# Designing a minibinder for a peptidylprolyl isomerase

The target is a peptidylprolyl isomerase from Hypocreales.

Target sequence: MGVTKTTHTAGNGAQPSNGDTVTIEYTGYLKDPSKPNNKGDKFDSSVGRGDFVVKIGVGQVIKGWDEGVTKMKVGEKATLDISSDYGYGAKGFPGHIPPNSDLIFDVELKNVKK

Starting binder: DNEEYEKRMVKEAAEELKKAFKYEPEKVYDILKSKFLNQPPTLNAVEKIIKVVEKEEESKIREKVLNFLYKMKEYLEEDEQ

Folding the sequences together gives this model.
């Protein structure tokens, strides 16, 4: 349960601490074990809109990101496999995330600002 | 603290939406959707953001964004019951 990180490209830069501001490129999918890499429907992506900048580890994003991204280093590309209770839970997100959805995120950590 | 977070989120969303309506209207819906996915709003925040969007010039994109906001409001009202 929670979040499992699978690293595709090792980072060699800073690792975020709670309260740091991170710059992330991401694509999120509903988890679907019947599909390649468990990637079902894509529900969101920062690609084409600009990178996402946020304070990490302080409850401003879903718990799977707070715990997963704080284990990454700048330059790292990874996949986060996030259980629904670390995502949007039983409520989901109207029109986009069904209740109790597990999630797959491809994430690149581009920068950390202390 | 929660009130300060909420005020900051509303201010940031209002600024980003106004810019998007002016310069990249075709992306407004996706911008708002992603902001709420990334940082889930409170009911009060949604209500304030509705007022911001209602001030925009009428368009099909404005209508789509308002419909999404109204559905989010209903969703959050059910949670509070």
């Amino acid at each position: 349960m929670g979040v499992t990180k699978t690293t595709h490209t090792a980072g060699n830069g800073a690792q975020p601490s709670n309260g740091d501001t991170v710059t992330i490129e991401y694509t999120g999918y509903l988890k679907d074990p019947s599909k390649p890499n468990n990637k079902g429907d894509k529900f969101d992506s920062s690609v084409g809109r600009g990178d996402f900048v946020v304070k990490i580890g302080v409850g401003q994003v879903i718990k799977g990101w707070d715990e997963g991204v704080t284990k990454m280093k700048v330059g790292e590309k990874a996949t986060l496999d996030i259980s629904s209770d670390y995502g949007y839970g039983a409520k989901g997100f109207p029109g986009h995330i069904p209740p109790n959805s597990d999630l797959i995120f491809d994430v690149e950590l581009k920068n950390v600002k202390k | 603290d929660n009130e300060e977070y909420e005020k900051r989120m509303v201010k940031e969303a209002a600024e980003e939406l106004k810019k998007a309506f002016k310069y990249e209207p075709e992306k407004v819906y996706d911008i708002l959707k992603s902001k709420f996915l990334n940082q889930p709003p409170t009911l009060n925040a949604v209500e304030k953001i509705i007022k911001v969007v209602e001030k925009e010039e009428e368009s099909k994109i404005r209508e789509k964004v308002l419909n999404f906001l109204y559905k989010m409001k209903e969703y959050l009202e059910e949670d509070e019951q």

Structures and outcomes alike are computed rather than measured, with each effect drawn from a comparison of predicted interfaces.

## Helix 2 and neighbouring contacts

Step 1. If the starting binder, our first reference, takes p.Asp30Tyr, p.Ser34Asp, p.Leu37Ile and p.Met72Ile, does predicted binding go down?

Result: Yes, it drops, and no reliable complex emerges. In the reference, Ser34 on helix 2 hydrogen-bonds to target Asp44 and Arg49, while Leu37 nestles against target Tyr88, Phe93 and Ile97. Aspartate may repel Asp44, and isoleucine may fit poorly, but neither change is tested alone.

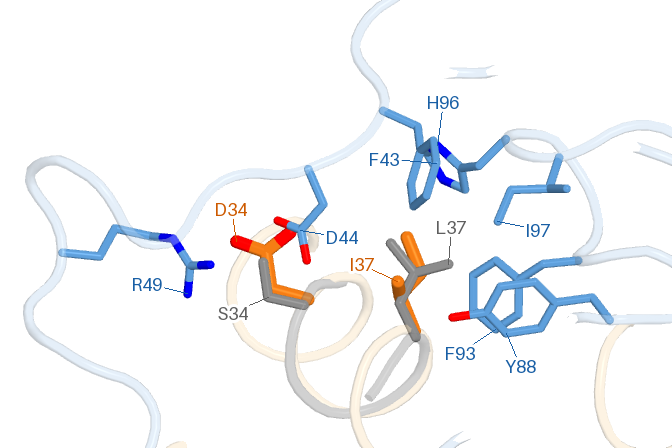
Changes p.Leu37Ile and p.Ser34Asp near target Asp44, Arg49 and Tyr88, with old side chains gray, new ones orange and target residues blue. Throughout, dashed lines are the polar contacts of just the one model drawn; a bond that most other predictions lack is treated as absent in the text.

Step 2. Which way does predicted affinity move with p.Asn38Met?

Result: Upward, and this becomes the reference. Asn38 on helix 2 hydrogen-bonds to target Tyr26, whereas methionine lies against target Tyr26, Phe52, Trp65 and Phe105. A flexible, nonpolar chain probably suits this aromatic pocket better than an amide. Binder Ser34 also picks up a hydrogen bond to Tyr26.

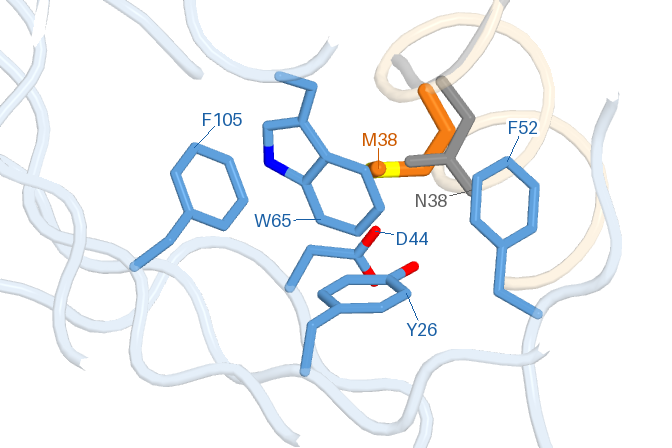
Change p.Asn38Met among target Tyr26, Phe52, Trp65 and Phe105.

Step 3. Does p.Lys33Tyr leave modelled binding better or worse than the reference?

Result: Neither; it looks about equal, so Lys33 stays. On helix 2, tyrosine trades lysine's hydrogen bond to the target's Phe43 backbone for bonds to its Pro94 and His96 backbone and contact with Phe93. Binder Tyr29 loses hold of His96, so gains and losses may cancel.

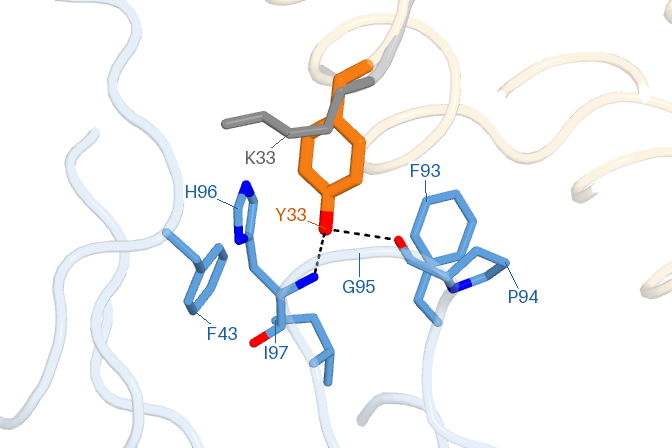
Change p.Lys33Tyr beside target Phe43, Phe93, Pro94 and His96.

Step 4. What happens to binding with p.Arg8Lys and p.Met38Val?

Result: It is predicted to fall, and neither change is kept. Binder position 8, on helix 1, makes no lasting contact either way. Val38 touches target Val61 but misses Phe105, and binder Ser34 loses its bond to target Tyr26. Valine is probably too short for the pocket.

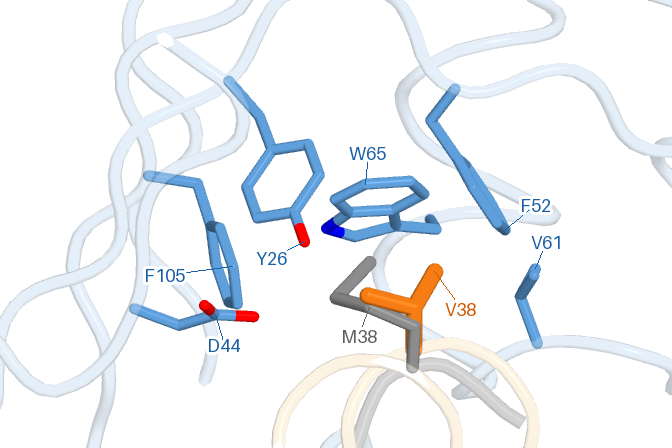
Change p.Met38Val among target Tyr26, Val61, Trp65 and Phe105.

## Helix 1 and the loop after helix 2

Step 5. Is p.Tyr5Ile expected to increase affinity?

Result: No; little difference is expected, and the reference stands. Isoleucine on helix 1 still touches target Gln60 but cannot make tyrosine's hydrogen bond to its backbone, suggesting that this bond adds little.

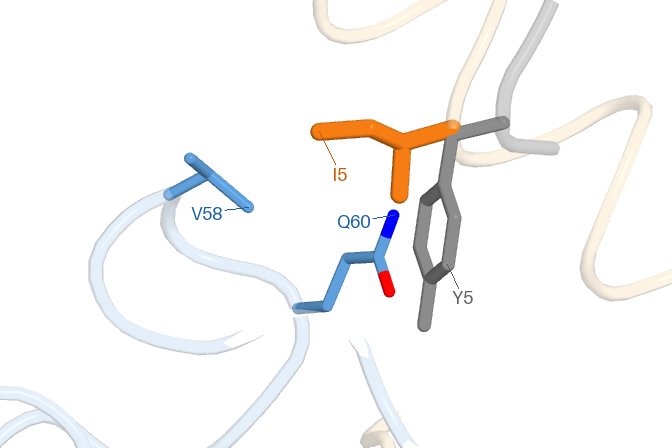
Change p.Tyr5Ile near target Val58 and Gln60.

Step 6. What is the verdict on p.Tyr5Ser, p.Phe36Gln, p.Met38Phe and p.Gln39Trp?

Result: Strongly detrimental to predicted binding, so all are discarded. In the reference, Phe36 meets target Phe93, and loop residue Gln39 rests on target Phe52 and Val54. The variant cannot be placed reliably. Rings at binder positions 38 and 39 may crowd the pocket, while glutamine at 36 gives up aromatic packing.

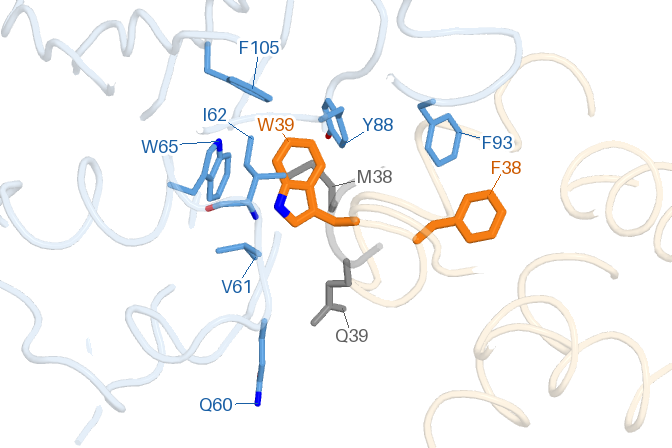
Changes p.Met38Phe and p.Gln39Trp, laid onto the reference pose, near target Val61, Ile62, Trp65 and Phe105.

Step 7. With p.Lys33Leu, p.Phe36Met, p.Gln39Val and p.Pro40Tyr, does computed binding go down?

Result: Yes, it drops, and the reference stays. The variant's placement is uncertain, but leucine cannot reproduce Lys33's bond to target Phe43. Binder Pro40 has no stable contact, though its rigidity may shape the loop. The cause remains unresolved.

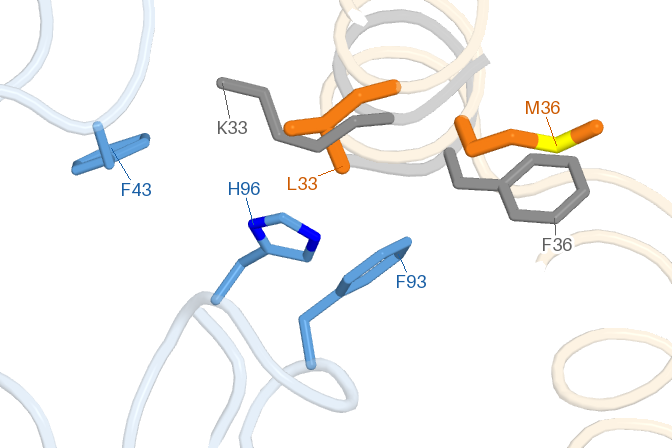
Changes p.Lys33Leu and p.Phe36Met near target Phe43, Phe93 and His96.

## Around the target's Lys91 to Ile97 loop

Step 8. In which direction do p.Lys71Val and p.Asp79Glu move predicted affinity?

Result: Nowhere much, and neither is kept. Valine on helix 4 touches target Pro94 as lysine does, and glutamate in the following loop preserves the salt bridge to target Lys91. These similar contacts may explain the tie, although binder Ser34 loses its bond to target Tyr26.

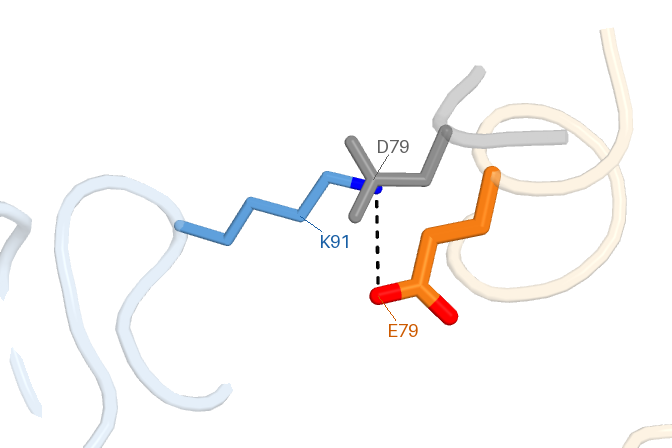
Change p.Asp79Glu beside target Lys91.

Step 9. Is modelled binding better or worse with p.Tyr5Ile, p.Ala20Leu, p.Asp30Lys and p.Lys33Tyr?

Result: Better, and all four enter the reference. Tyr33 again bonds to the backbone of target Pro94 and His96, while Ile5, Leu20 and Lys30 make no persistent contact. Target Phe93 gains binder Tyr75 as a partner but loses Phe36, and binder Tyr29 again leaves His96. The changes at 5 and 33 are each neutral alone, so the gain may come from the others or from the combination.

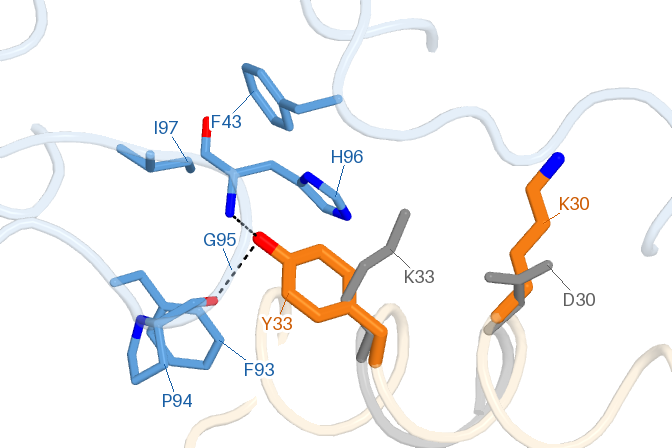
Changes p.Lys33Tyr and p.Asp30Lys with target Phe93, Pro94 and His96.

Step 10. How does binding fare with p.Tyr33Lys, p.Met38His, p.Met72Phe and p.Asp79Met?

Result: It is predicted to fall sharply, and the set is dropped. With no dependable structure, any explanation is tentative. Polar histidine may suit the aromatic pocket poorly, Tyr33's ring is gone, and Met79 has no charge to pair with target Lys91.

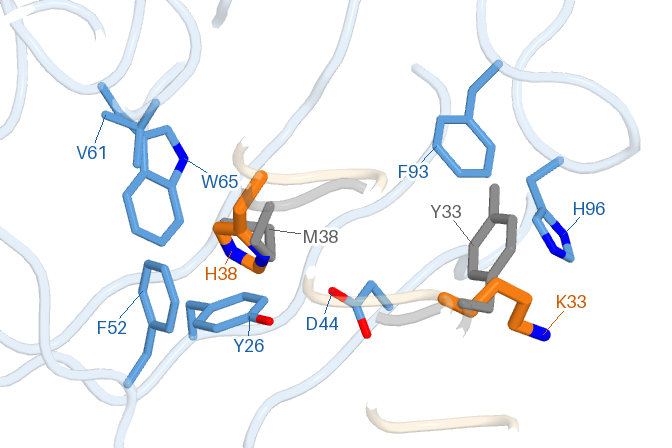
Changes p.Met38His and p.Tyr33Lys with target Tyr26, Trp65, Phe93 and His96.

Step 11. Are p.Tyr33Leu and p.Met72Phe expected to raise affinity?

Result: No; a decrease is expected, so neither stays. Leu33 still touches target Phe93 and His96 but lacks tyrosine's bonds to the loop backbone. Phe72 on helix 4 meets target Phe93 and Pro94 as methionine does, while binder Tyr75 loses Phe93. Lost bonds or added bulk may outweigh the packing gained elsewhere.

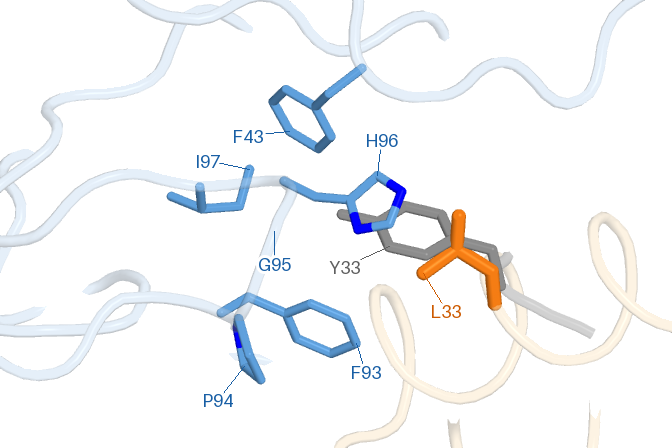
Change p.Tyr33Leu beside target Phe93, Pro94 and His96.

Step 12. What is the verdict on p.Met9Tyr and p.Asp79Pro?

Result: Beneficial to predicted binding, and both carry forward. Position 9 on helix 1 has no lasting target contact before or after. Pro79 gives up the salt bridge and only grazes target Lys91, but binder Glu78 gains a backbone hydrogen bond to that lysine. Met38 also recovers a lapsed contact with target Phe105. Proline may steady the binder's tail, though its effect is not isolated.

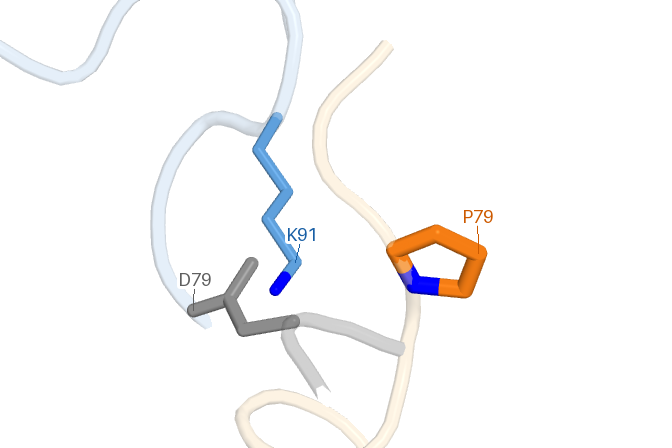
Change p.Asp79Pro beside target Lys91.

## The charged rim and its surroundings

Step 13. If p.Asn2Leu, p.Lys18Leu, p.Ile31Glu and p.Tyr75Phe go in, does predicted binding go down?

Result: No, it goes up, and the reference takes all four. On helix 2, Ile31 only brushes target Arg49, whereas Glu31 forms a salt bridge with it, and binder Lys30 now leans on it too. Phe75 on helix 4 keeps tyrosine's packing along target Lys91 to Pro94 but loses the hydroxyl's bond to Gly92. Neither leucine engages the target. The new charge pair is a plausible but unproven cause.

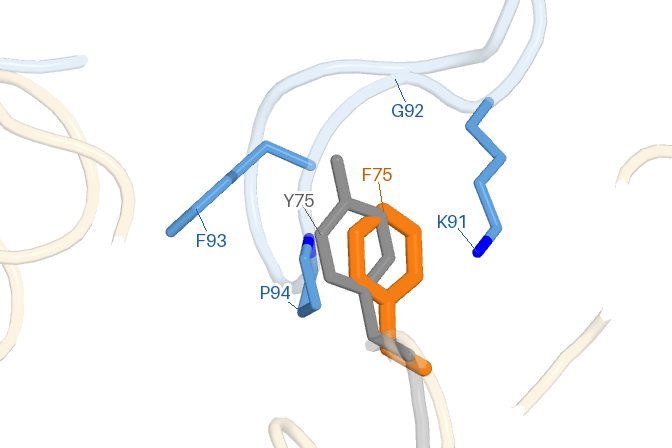
Change p.Tyr75Phe against target Lys91, Gly92, Phe93 and Pro94.

Step 14. Which way does computed affinity move with p.Lys11Arg?

Result: It stays about level, and Lys11 remains. This helix 1 change preserves the positive charge, and neither side chain holds on to the target.

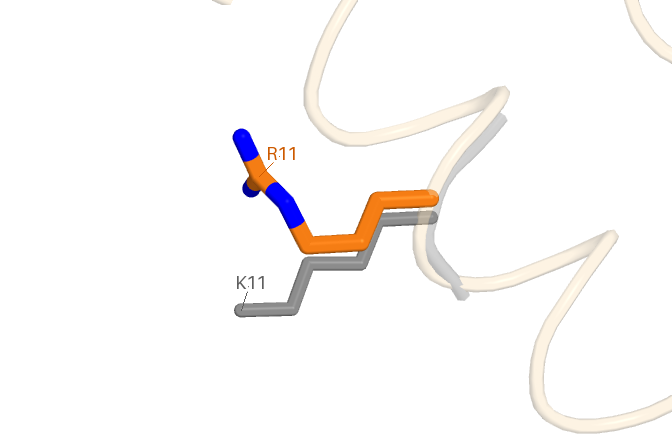
Change p.Lys11Arg, with no target residue near enough to draw.

Step 15. Do p.Arg8Glu, p.Lys30Met, p.Met38Lys and p.Phe75Tyr leave predicted binding better or worse?

Result: Far worse, with no trustworthy complex, and none is kept. Glu8 might relieve repulsion between binder Arg8 and target Lys55. However, Met30 cannot keep the salt bridge that Lys30 now makes with target Asp44, and Lys38 would bury a charge among aromatic rings, probably at considerable cost.

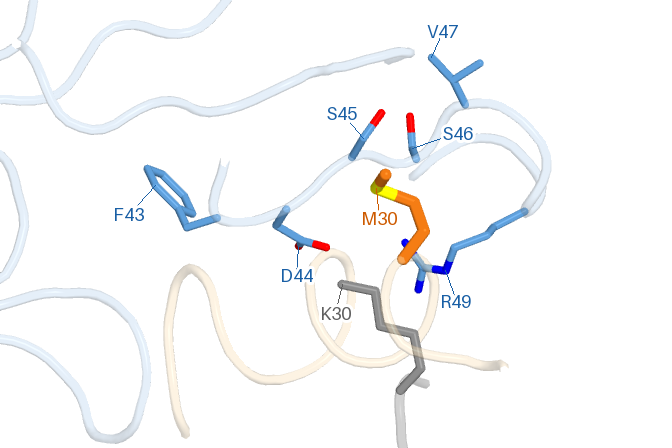
Change p.Lys30Met, laid onto the reference pose, near target Asp44 and Arg49.

Step 16. What happens to binding with p.Ile61Val?

Result: It is predicted to hold steady, so Ile61 stays. Neither residue at this helix 4 position makes sustained target contact, which probably explains why the smaller chain is tolerated.

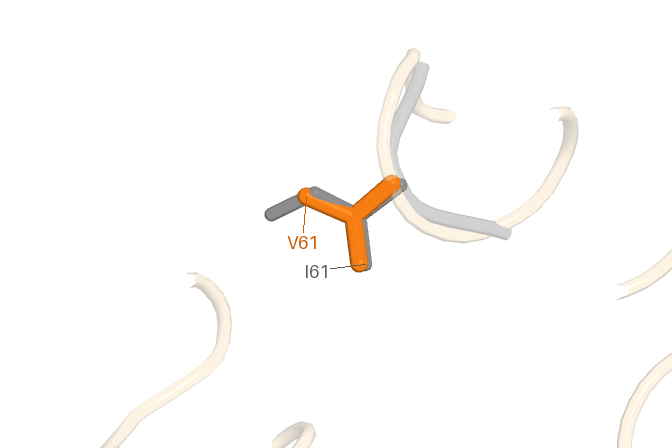
Change p.Ile61Val, with no target residue close enough to show.

## The whole interface

The best design comes from step 13 and is predicted to bind far better than the start. It combines the changes from steps 2, 9, 12 and 13.

Final binder: DLEEIEKRYVKEAAEELLKLFKYEPEKVYKELYSKFLMQPPTLNAVEKIIKVVEKEEESKIREKVLNFLYKMKEFLEEPEQ

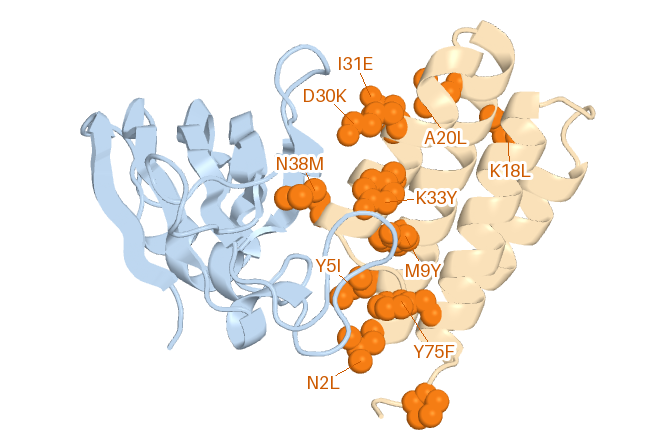
The final complex, with the target pale blue, the binder pale orange and side chains that differ from the start as orange spheres.

The predictions favor a flexible, nonpolar methionine at binder position 38, filling the target pocket of Tyr26, Phe52, Trp65 and Phe105. This is the only gain traced to a single change. Beside it, the binder retains Leu37 against target Tyr88, Phe93 and Ile97, and Gln39 against target Phe52 and Val54.

Along the target's Lys91 to Ile97 loop, the favored binder offers a hydrogen-bonding tyrosine at 33, methionine at 72 and an aromatic ring at 75, while a salt bridge from 79 appears dispensable. Facing target Asp44 and Arg49, it places a small, polar Ser34 and the complementary charges of Lys30 and Glu31.

The predictions disfavor variants with short, polar, charged or bulky ring side chains at 38, leucine at 33, aspartate at 34 or replacements for Met72. Most of these warnings come from grouped changes, so each remains tentative.